# Reading a nanobody interface with the ribonuclease VapC

The starting design is a 121-residue nanobody that rests all three CDRs against a patch of helix and loop on the ribonuclease VapC from an unclassified Methanothrix. Every structure and binding verdict here comes from computation, not from experiment.

Target, possibly one domain of the full protein: MIVIDTSVLIDALHRKEAALRKIRELEMKGETLCTTQINVLELYKGAYSPSKSEAALEKVKKLLKAFVVLTIDEDACDIFGELSPELRRRGEAIGDFDELIASIALANEAAILSGDSHFRRVPGLKAVLL

Starting nanobody: QVQLVESGGGLVQPGGSLRLSCAASGISITMASAGWYRQAPGKQRELVARSVGSSITNYADSVKGRFTISRDNDKSTVYLQMNSLKPEDTAVYYCNIYTTDRGGLEEYDSWGQGTQVTVSS

Co-folded model of the target and the binder:
Amino acid sequence: MIVIDTSVLIDALHRKEAALRKIRELEMKGETLCTTQINVLELYKGAYSPSKSEAALEKVKKLLKAFVVLTIDEDACDIFGELSPELRRRGEAIGDFDELIASIALANEAAILSGDSHFRRVPGLKAVLL
Amino acid sequence: QVQLVESGGGLVQPGGSLRLSCAASGISITMASAGWYRQAPGKQRELVARSVGSSITNYADSVKGRFTISRDNDKSTVYLQMNSLKPEDTAVYYCNIYTTDRGGLEEYDSWGQGTQVTVSS
Repeated sequence: MIVIDTSVLIDALHRKEAALRKIRELEMKGETLCTTQINVLELYKGAYSPSKSEAALEKVKKLLKAFVVLTIDEDACDIFGELSPELRRRGEAIGDFDELIASIALANEAAILSGDSHFRRVPGLKAVLL
Repeated sequence: QVQLVESGGGLVQPGGSLRLSCAASGISITMASAGWYRQAPGKQRELVARSVGSSITNYADSVKGRFTISRDNDKSTVYLQMNSLKPEDTAVYYCNIYTTDRGGLEEYDSWGQGTQVTVSS
């Protein structure tokens, strides 16, 4: 099970070969392809910027059909409550949205695929960088 | 230097209990992924129990309800409480800790040397 982060989803929407090849590779290895509700929110924010684009939103909805969308559950809440203060204590905070994404991934025992190296700051999370 | 020191293995009768310990030095286990694996002769190493942080646990079906993984972050120690032991639980048990340090510049996927558990009548 692997969570595909927003940076990689955006690259896939723009049909960048590195992102498409990596997602296909993981699927061929039998990985369950996931993302999170937080990643969905980030994609929707992009589709409404600078103003609502129906074409961009439709592309986002079409892309998301290929992924299991993981939600914030009680396990994710418990992980976030432990993780966020620990990262702050280390001086290694990665921001609330990314900490939520990491917490959802950890709660589901998932790795993450991202273009953001900050996810390597999360101690128990396997981060694959693109 | 990262070291994992396992203890608590031994010979026990069926229905007995053992508690395995894995003391980690040189790393923090806070928010680390920590687990116990076992390997019986002629078999592949298999997951027994794994935890992430203090709240997420996963167990092999064969040990659910009998085994409990836990941790003490202050002592940097991971535990496996094994109850109602069966002959099929006979194996070498290995501790694994996955974590990162120095803002992610260092990645540790550390294994202990193993401790023998033998369940026989």

Numbering runs sequentially along each chain rather than following an antibody scheme. In CDR1, M31 lies against target I79, E82, L83, E86 and P123, and its backbone hydrogen bonds to that of target G124. CDR2 covers a helical surface of mixed acidic and hydrophobic character, including target D75, D78, I79, E82 and L106. CDR3 follows the target from R120 to K126 and also reaches target E92.

All mutations are in the nanobody. Each design is built on the best one so far, the parent sequence, and compared with it.

## Around the target's P123–K126 loop

The first design combines A32V, S55E and Y98H. In the parent, A32 grazes target P123 and G124, S55 sits against target D78, and Y98 lies across target G124, L125 and K126. The result is a far poorer predicted binder, with no reliable placement on the target. A glutamate beside D78 could be repelled, and histidine offers the loop less surface than tyrosine, but the three effects cannot be separated.

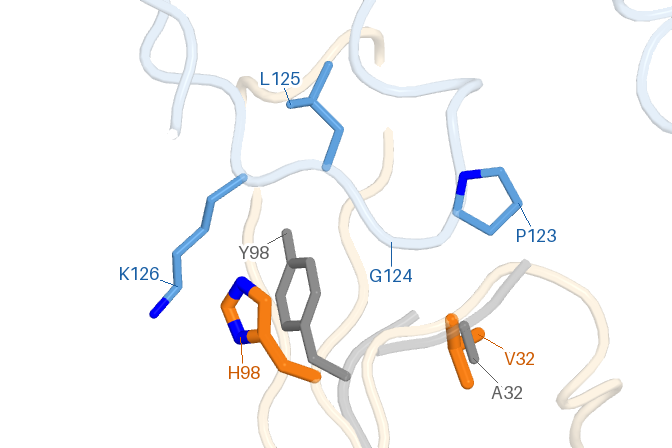
Y98H and A32V overlaid on the parent's pose near target P123–K126, with old side chains in gray, new ones in orange and target residues in blue. Here and below, any dashes link polar atoms that lie close in one sampled model; the text goes by what most predictions agree on, which may be fewer bonds.

Next come S33N and T99Q. S33 only brushes target G124, while CDR3's T99 rests on target P123. Computed binding goes down sharply, and the model cannot settle on a pose. Both replacements are larger polar groups, which may be hard to accommodate so near the loop without hydrogen-bond partners.

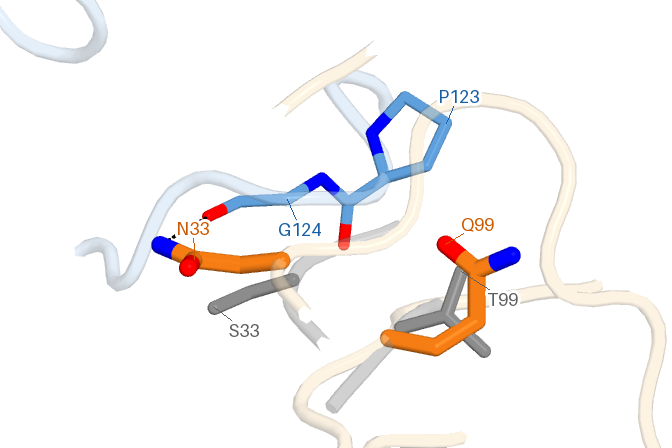
T99Q and S33N beside target P123 and G124.

Y98W enlarges the ring lying on target G124–K126, and G104L adds a side chain where CDR3 skims target R120 and R121. The pair is expected to reduce affinity greatly, and no dependable complex emerges. Tryptophan may be too bulky, or CDR3 may need glycine's flexibility.

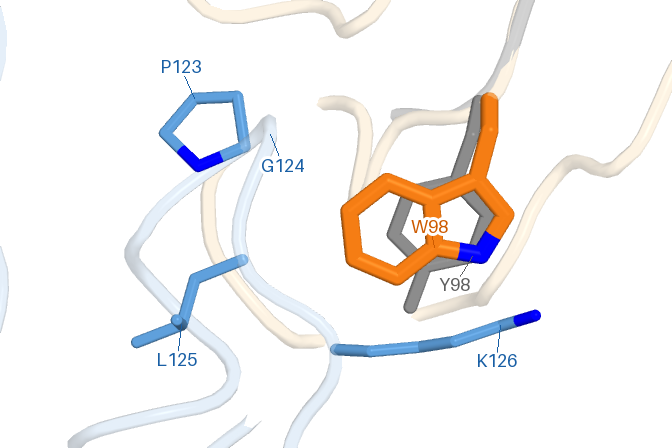
Y98W overlaid on the parent's pose at target P123–K126.

Another design pairs T30K, at a CDR1 residue touching target E86, with Y98N, again at the tyrosine covering the loop. It is much less likely to bind, by the model, and its position is uncertain. Lysine near a glutamate looks attractive on paper, but any benefit may be outweighed by losing the aromatic ring.

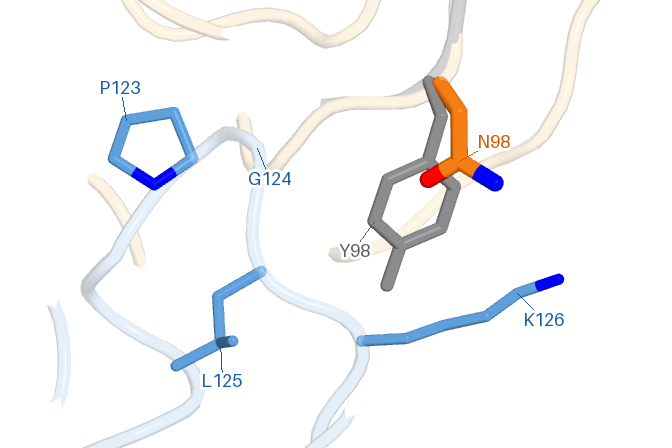
Y98N overlaid on the parent's pose at target P123–K126.

S33K, S54K and T100Q go in together. S33 is barely in contact with target G124, and S54 hydrogen bonds to target E82 through both backbone and side chain. T100 bonds to the backbone of target R120 and pairs backbone to backbone with target P123. This combination is computed to be strongly unfavorable, leaving no trustworthy pose. Long side chains probably struggle to reproduce the close polar contacts made by short ones.

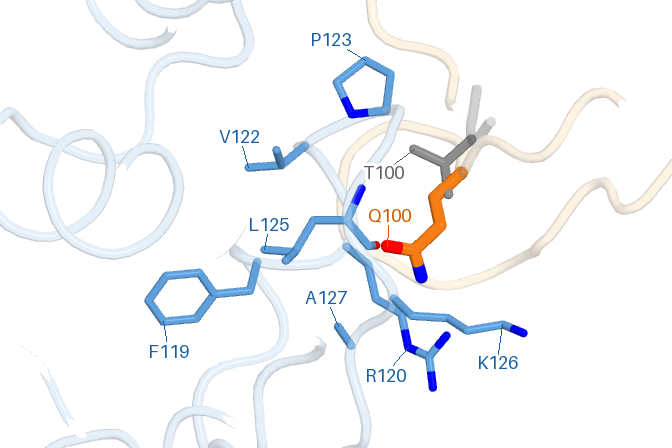
T100Q overlaid on the parent's pose among target F119, R120, V122, P123 and L125–A127.

## The far end of CDR3

Nanobody E107 lightly touches target R120, and D109 does the same with target K126. With E107S and D109P, computed binding falls steeply and the model finds no convincing arrangement. Two negative charges disappear from beside basic residues, and proline may also distort the base of CDR3.

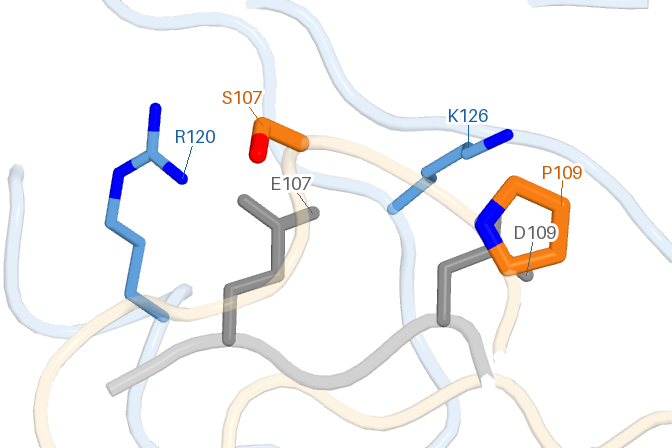
E107S and D109P overlaid on the parent's pose near target R120 and K126.

E107Q alone removes the charge near target R120 while keeping the side chain's shape. Predicted binding is about the same, so the parent stays. Q107 now rests against R120. The charge at this position appears dispensable, which suggests that the previous result owes more to D109P or to serine's shorter reach.

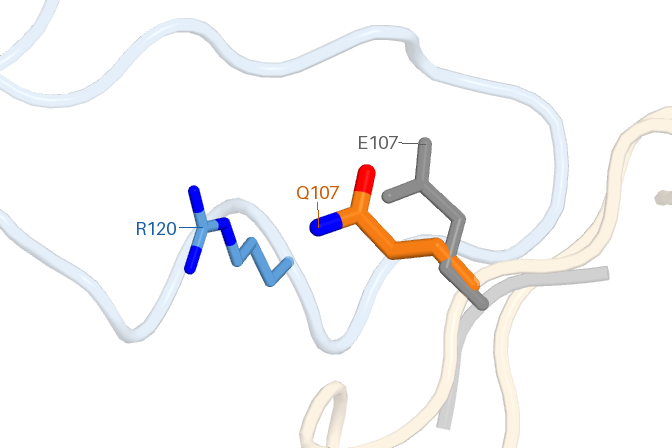
E107Q beside target R120.

## CDR2 on the helices and CDR3 at the rim

I56A trims a CDR2 side chain that contacts target D75, I79 and A107. Expected affinity is essentially unchanged, and the mutation is not kept. A56 retains only the I79 contact, and nanobody M31 loses its own contact with I79. The isoleucine's bulk apparently contributes little overall, a reminder that touching the target does not make a residue essential.

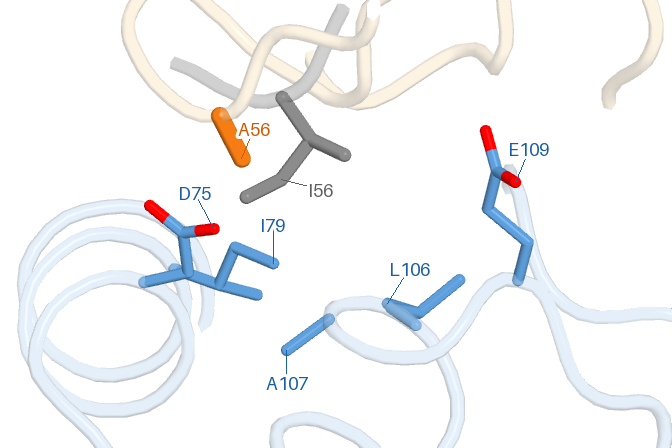
I56A near target D75, I79, L106, A107 and E109.

S54N changes the serine bonded to target E82. It comes with G103I, where the backbone bonds to target E92, and G104T, at the fringe of target R120 and R121. The design is a much poorer predicted binder and has no well-defined pose. Branched side chains restrict the backbone far more than glycine does, so CDR3 may lose its shape, although asparagine could also disturb the E82 bonds.

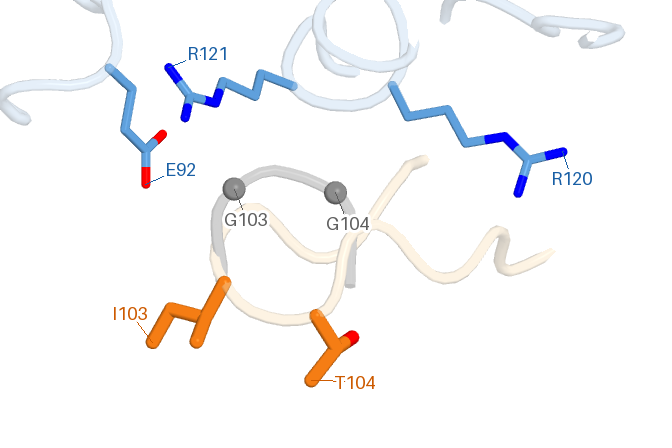
G103I and G104T near target E92, R120 and R121.

I56K puts a charge at the contact with target D75, I79 and A107, while Y98Q replaces the ring over target G124–K126. Together they are expected to reduce affinity, and the placement is again unreliable. Lysine might suit D75 but not I79, and glutamine cannot supply a flat aromatic face.

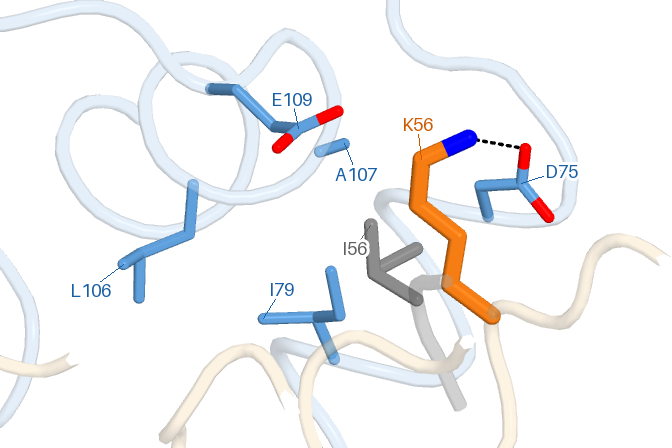
I56K near target D75, I79, L106, A107 and E109.

## The backbone of the target's R120–K126 stretch

T100N is a single mutation at the threonine that bonds to the backbones of target R120 and P123. This design is a better predicted binder and becomes the parent sequence. N100 gives up the R120 bond but hydrogen bonds to the backbones of target V122, P123 and L125. It keeps the backbone pairing with P123 and nestles against that proline. Elsewhere, nanobody T99 gains a bond to the P123 backbone, and the backbone of nanobody T30 gains one to target R90.

An amide can both donate and accept hydrogen bonds, which probably suits this exposed backbone. Glutamine has the same group one carbon farther out, so reach may matter, though T100Q was never tested alone.

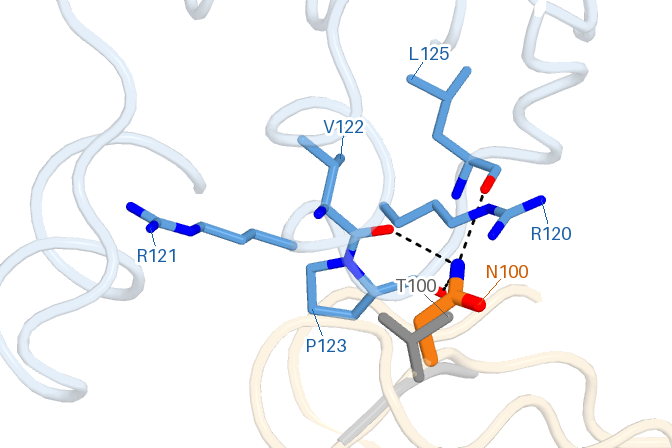
T100N among target R120–P123 and L125.

S33V, I56A and Y98F follow. In the current parent, S33 grazes target G124, I56 touches target D75 and I79, and Y98 covers target G124 and K126. Computed binding goes up, and all three are carried forward. V33 makes fuller contact with G124, A56 keeps both of its neighbors, and F98 spans G124, L125 and K126.

A likely reading is that this face of the loop prefers nonpolar groups of the right size. That fits the earlier designs with N or K at 33 and H, W, N or Q at 98. I56A was neutral on the earlier parent, which points toward the other two mutations without singling out either.

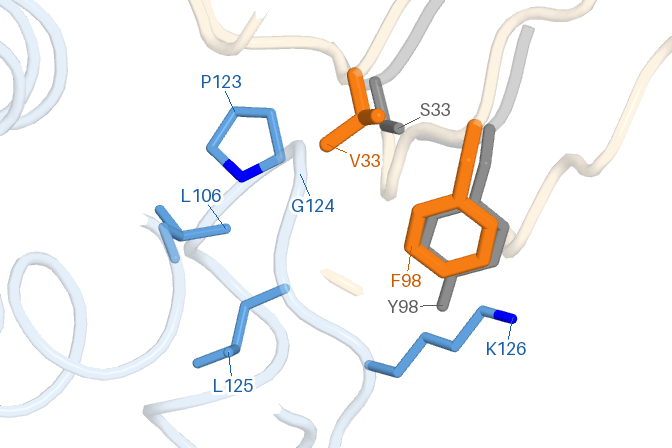
Y98F and S33V near target L106 and P123–K126.

## The helical face and its charged edges

V52P and S54G both alter CDR2, where V52 sits on target I79 and L106 and S54 bonds to target E82. By the model, binding becomes far less likely, with no credible pose. Glycine removes the hydroxyl that meets E82, and a proline and a glycine so close together could reshape the whole turn.

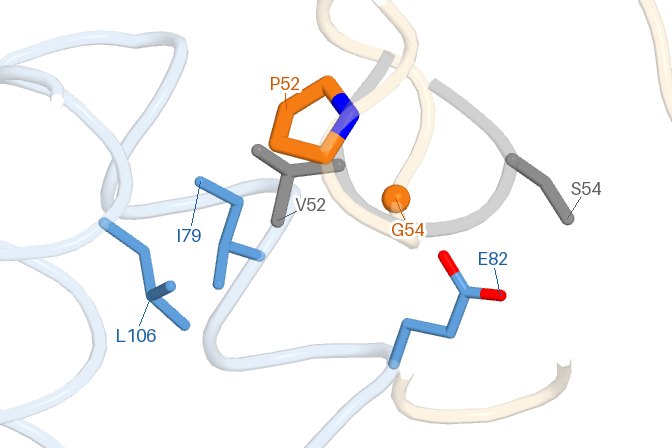
V52P and S54G overlaid on the parent's pose near target I79, E82 and L106.

T30Y, V52I and G103L add bulk to each CDR. T30 touches target E86, V52 contacts target I79 and L106, and the G103 backbone bonds to target E92. The set is computed to be very unfavorable, and the model cannot place it with confidence. Crowding is plausible at any of these sites, and as with G103I, losing the glycine may matter.

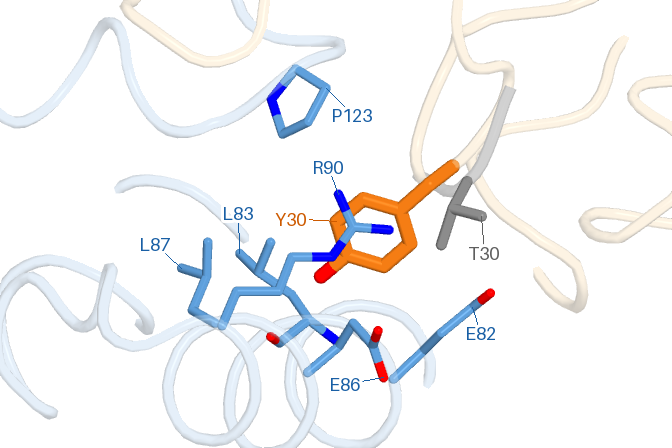
T30Y near target E82, L83, E86, L87, R90 and P123.

N58K changes a CDR2 residue that hydrogen bonds to target E109, and R102E reverses the charge of a CDR3 residue that just reaches target E92. The pair is expected to enhance affinity, and both mutations are kept. K58 forms a salt bridge with E109. E102 lies against target R90 and forms a salt bridge with it, despite also sitting near the negatively charged E92. Charge pairing at opposite edges of the site probably explains the gain, but the share due to each mutation is unknown.

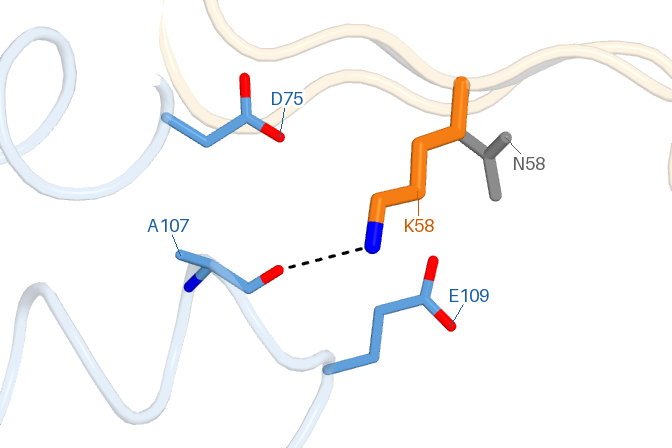
N58K near target D75, A107 and E109.

## The resulting complex

The best design overall carries S33V, I56A, N58K, Y98F, T100N and R102E. It is a far better predicted binder than the start, and its interface is modelled with confidence.

Final nanobody: QVQLVESGGGLVQPGGSLRLSCAASGISITMAVAGWYRQAPGKQRELVARSVGSSATKYADSVKGRFTISRDNDKSTVYLQMNSLKPEDTAVYYCNIFTNDEGGLEEYDSWGQGTQVTVSS

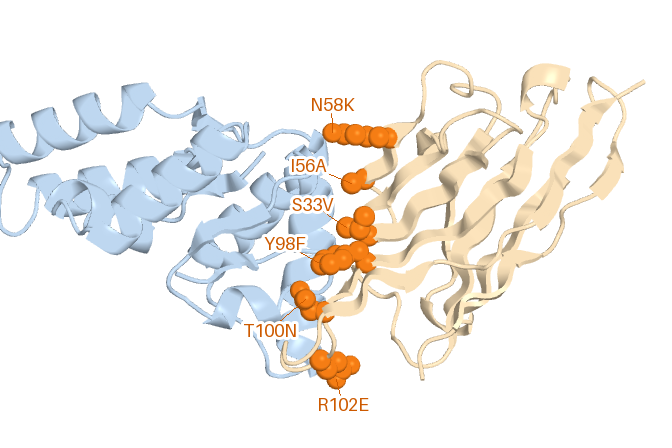
The whole final complex, with the target in pale blue, the nanobody in pale orange and side chains that differ from the start as orange spheres.

## What this target wants

The predictions favor a nanobody that meets the target's V122–K126 loop with both hydrogen bonds and nonpolar surface. Asparagine at binder position 100 has the clearest support, since its gain comes from a single mutation. Around it, the backbone bonds from M31 and T99 hold the loop, while phenylalanine at 98 and valine at 33 cover it.

On the helices, the favored design keeps binder M31 against target L83, V52 on target I79 and L106, and the small hydroxyl of S54 at target E82. Alanine is enough at binder position 56. At the edges, the predictions favor positive charge facing target E109, supplied by binder K58 and the original R50, and a glutamate at 102 facing target R90.

They disfavor designs with polar side chains or tryptophan replacing the ring at 98, larger polar residues at 33, replacements for S54 or the glycines at 103 and 104, and proline at 52 or 109. Each of those binder mutations was tested only alongside others, so treat them as cautions rather than established rules.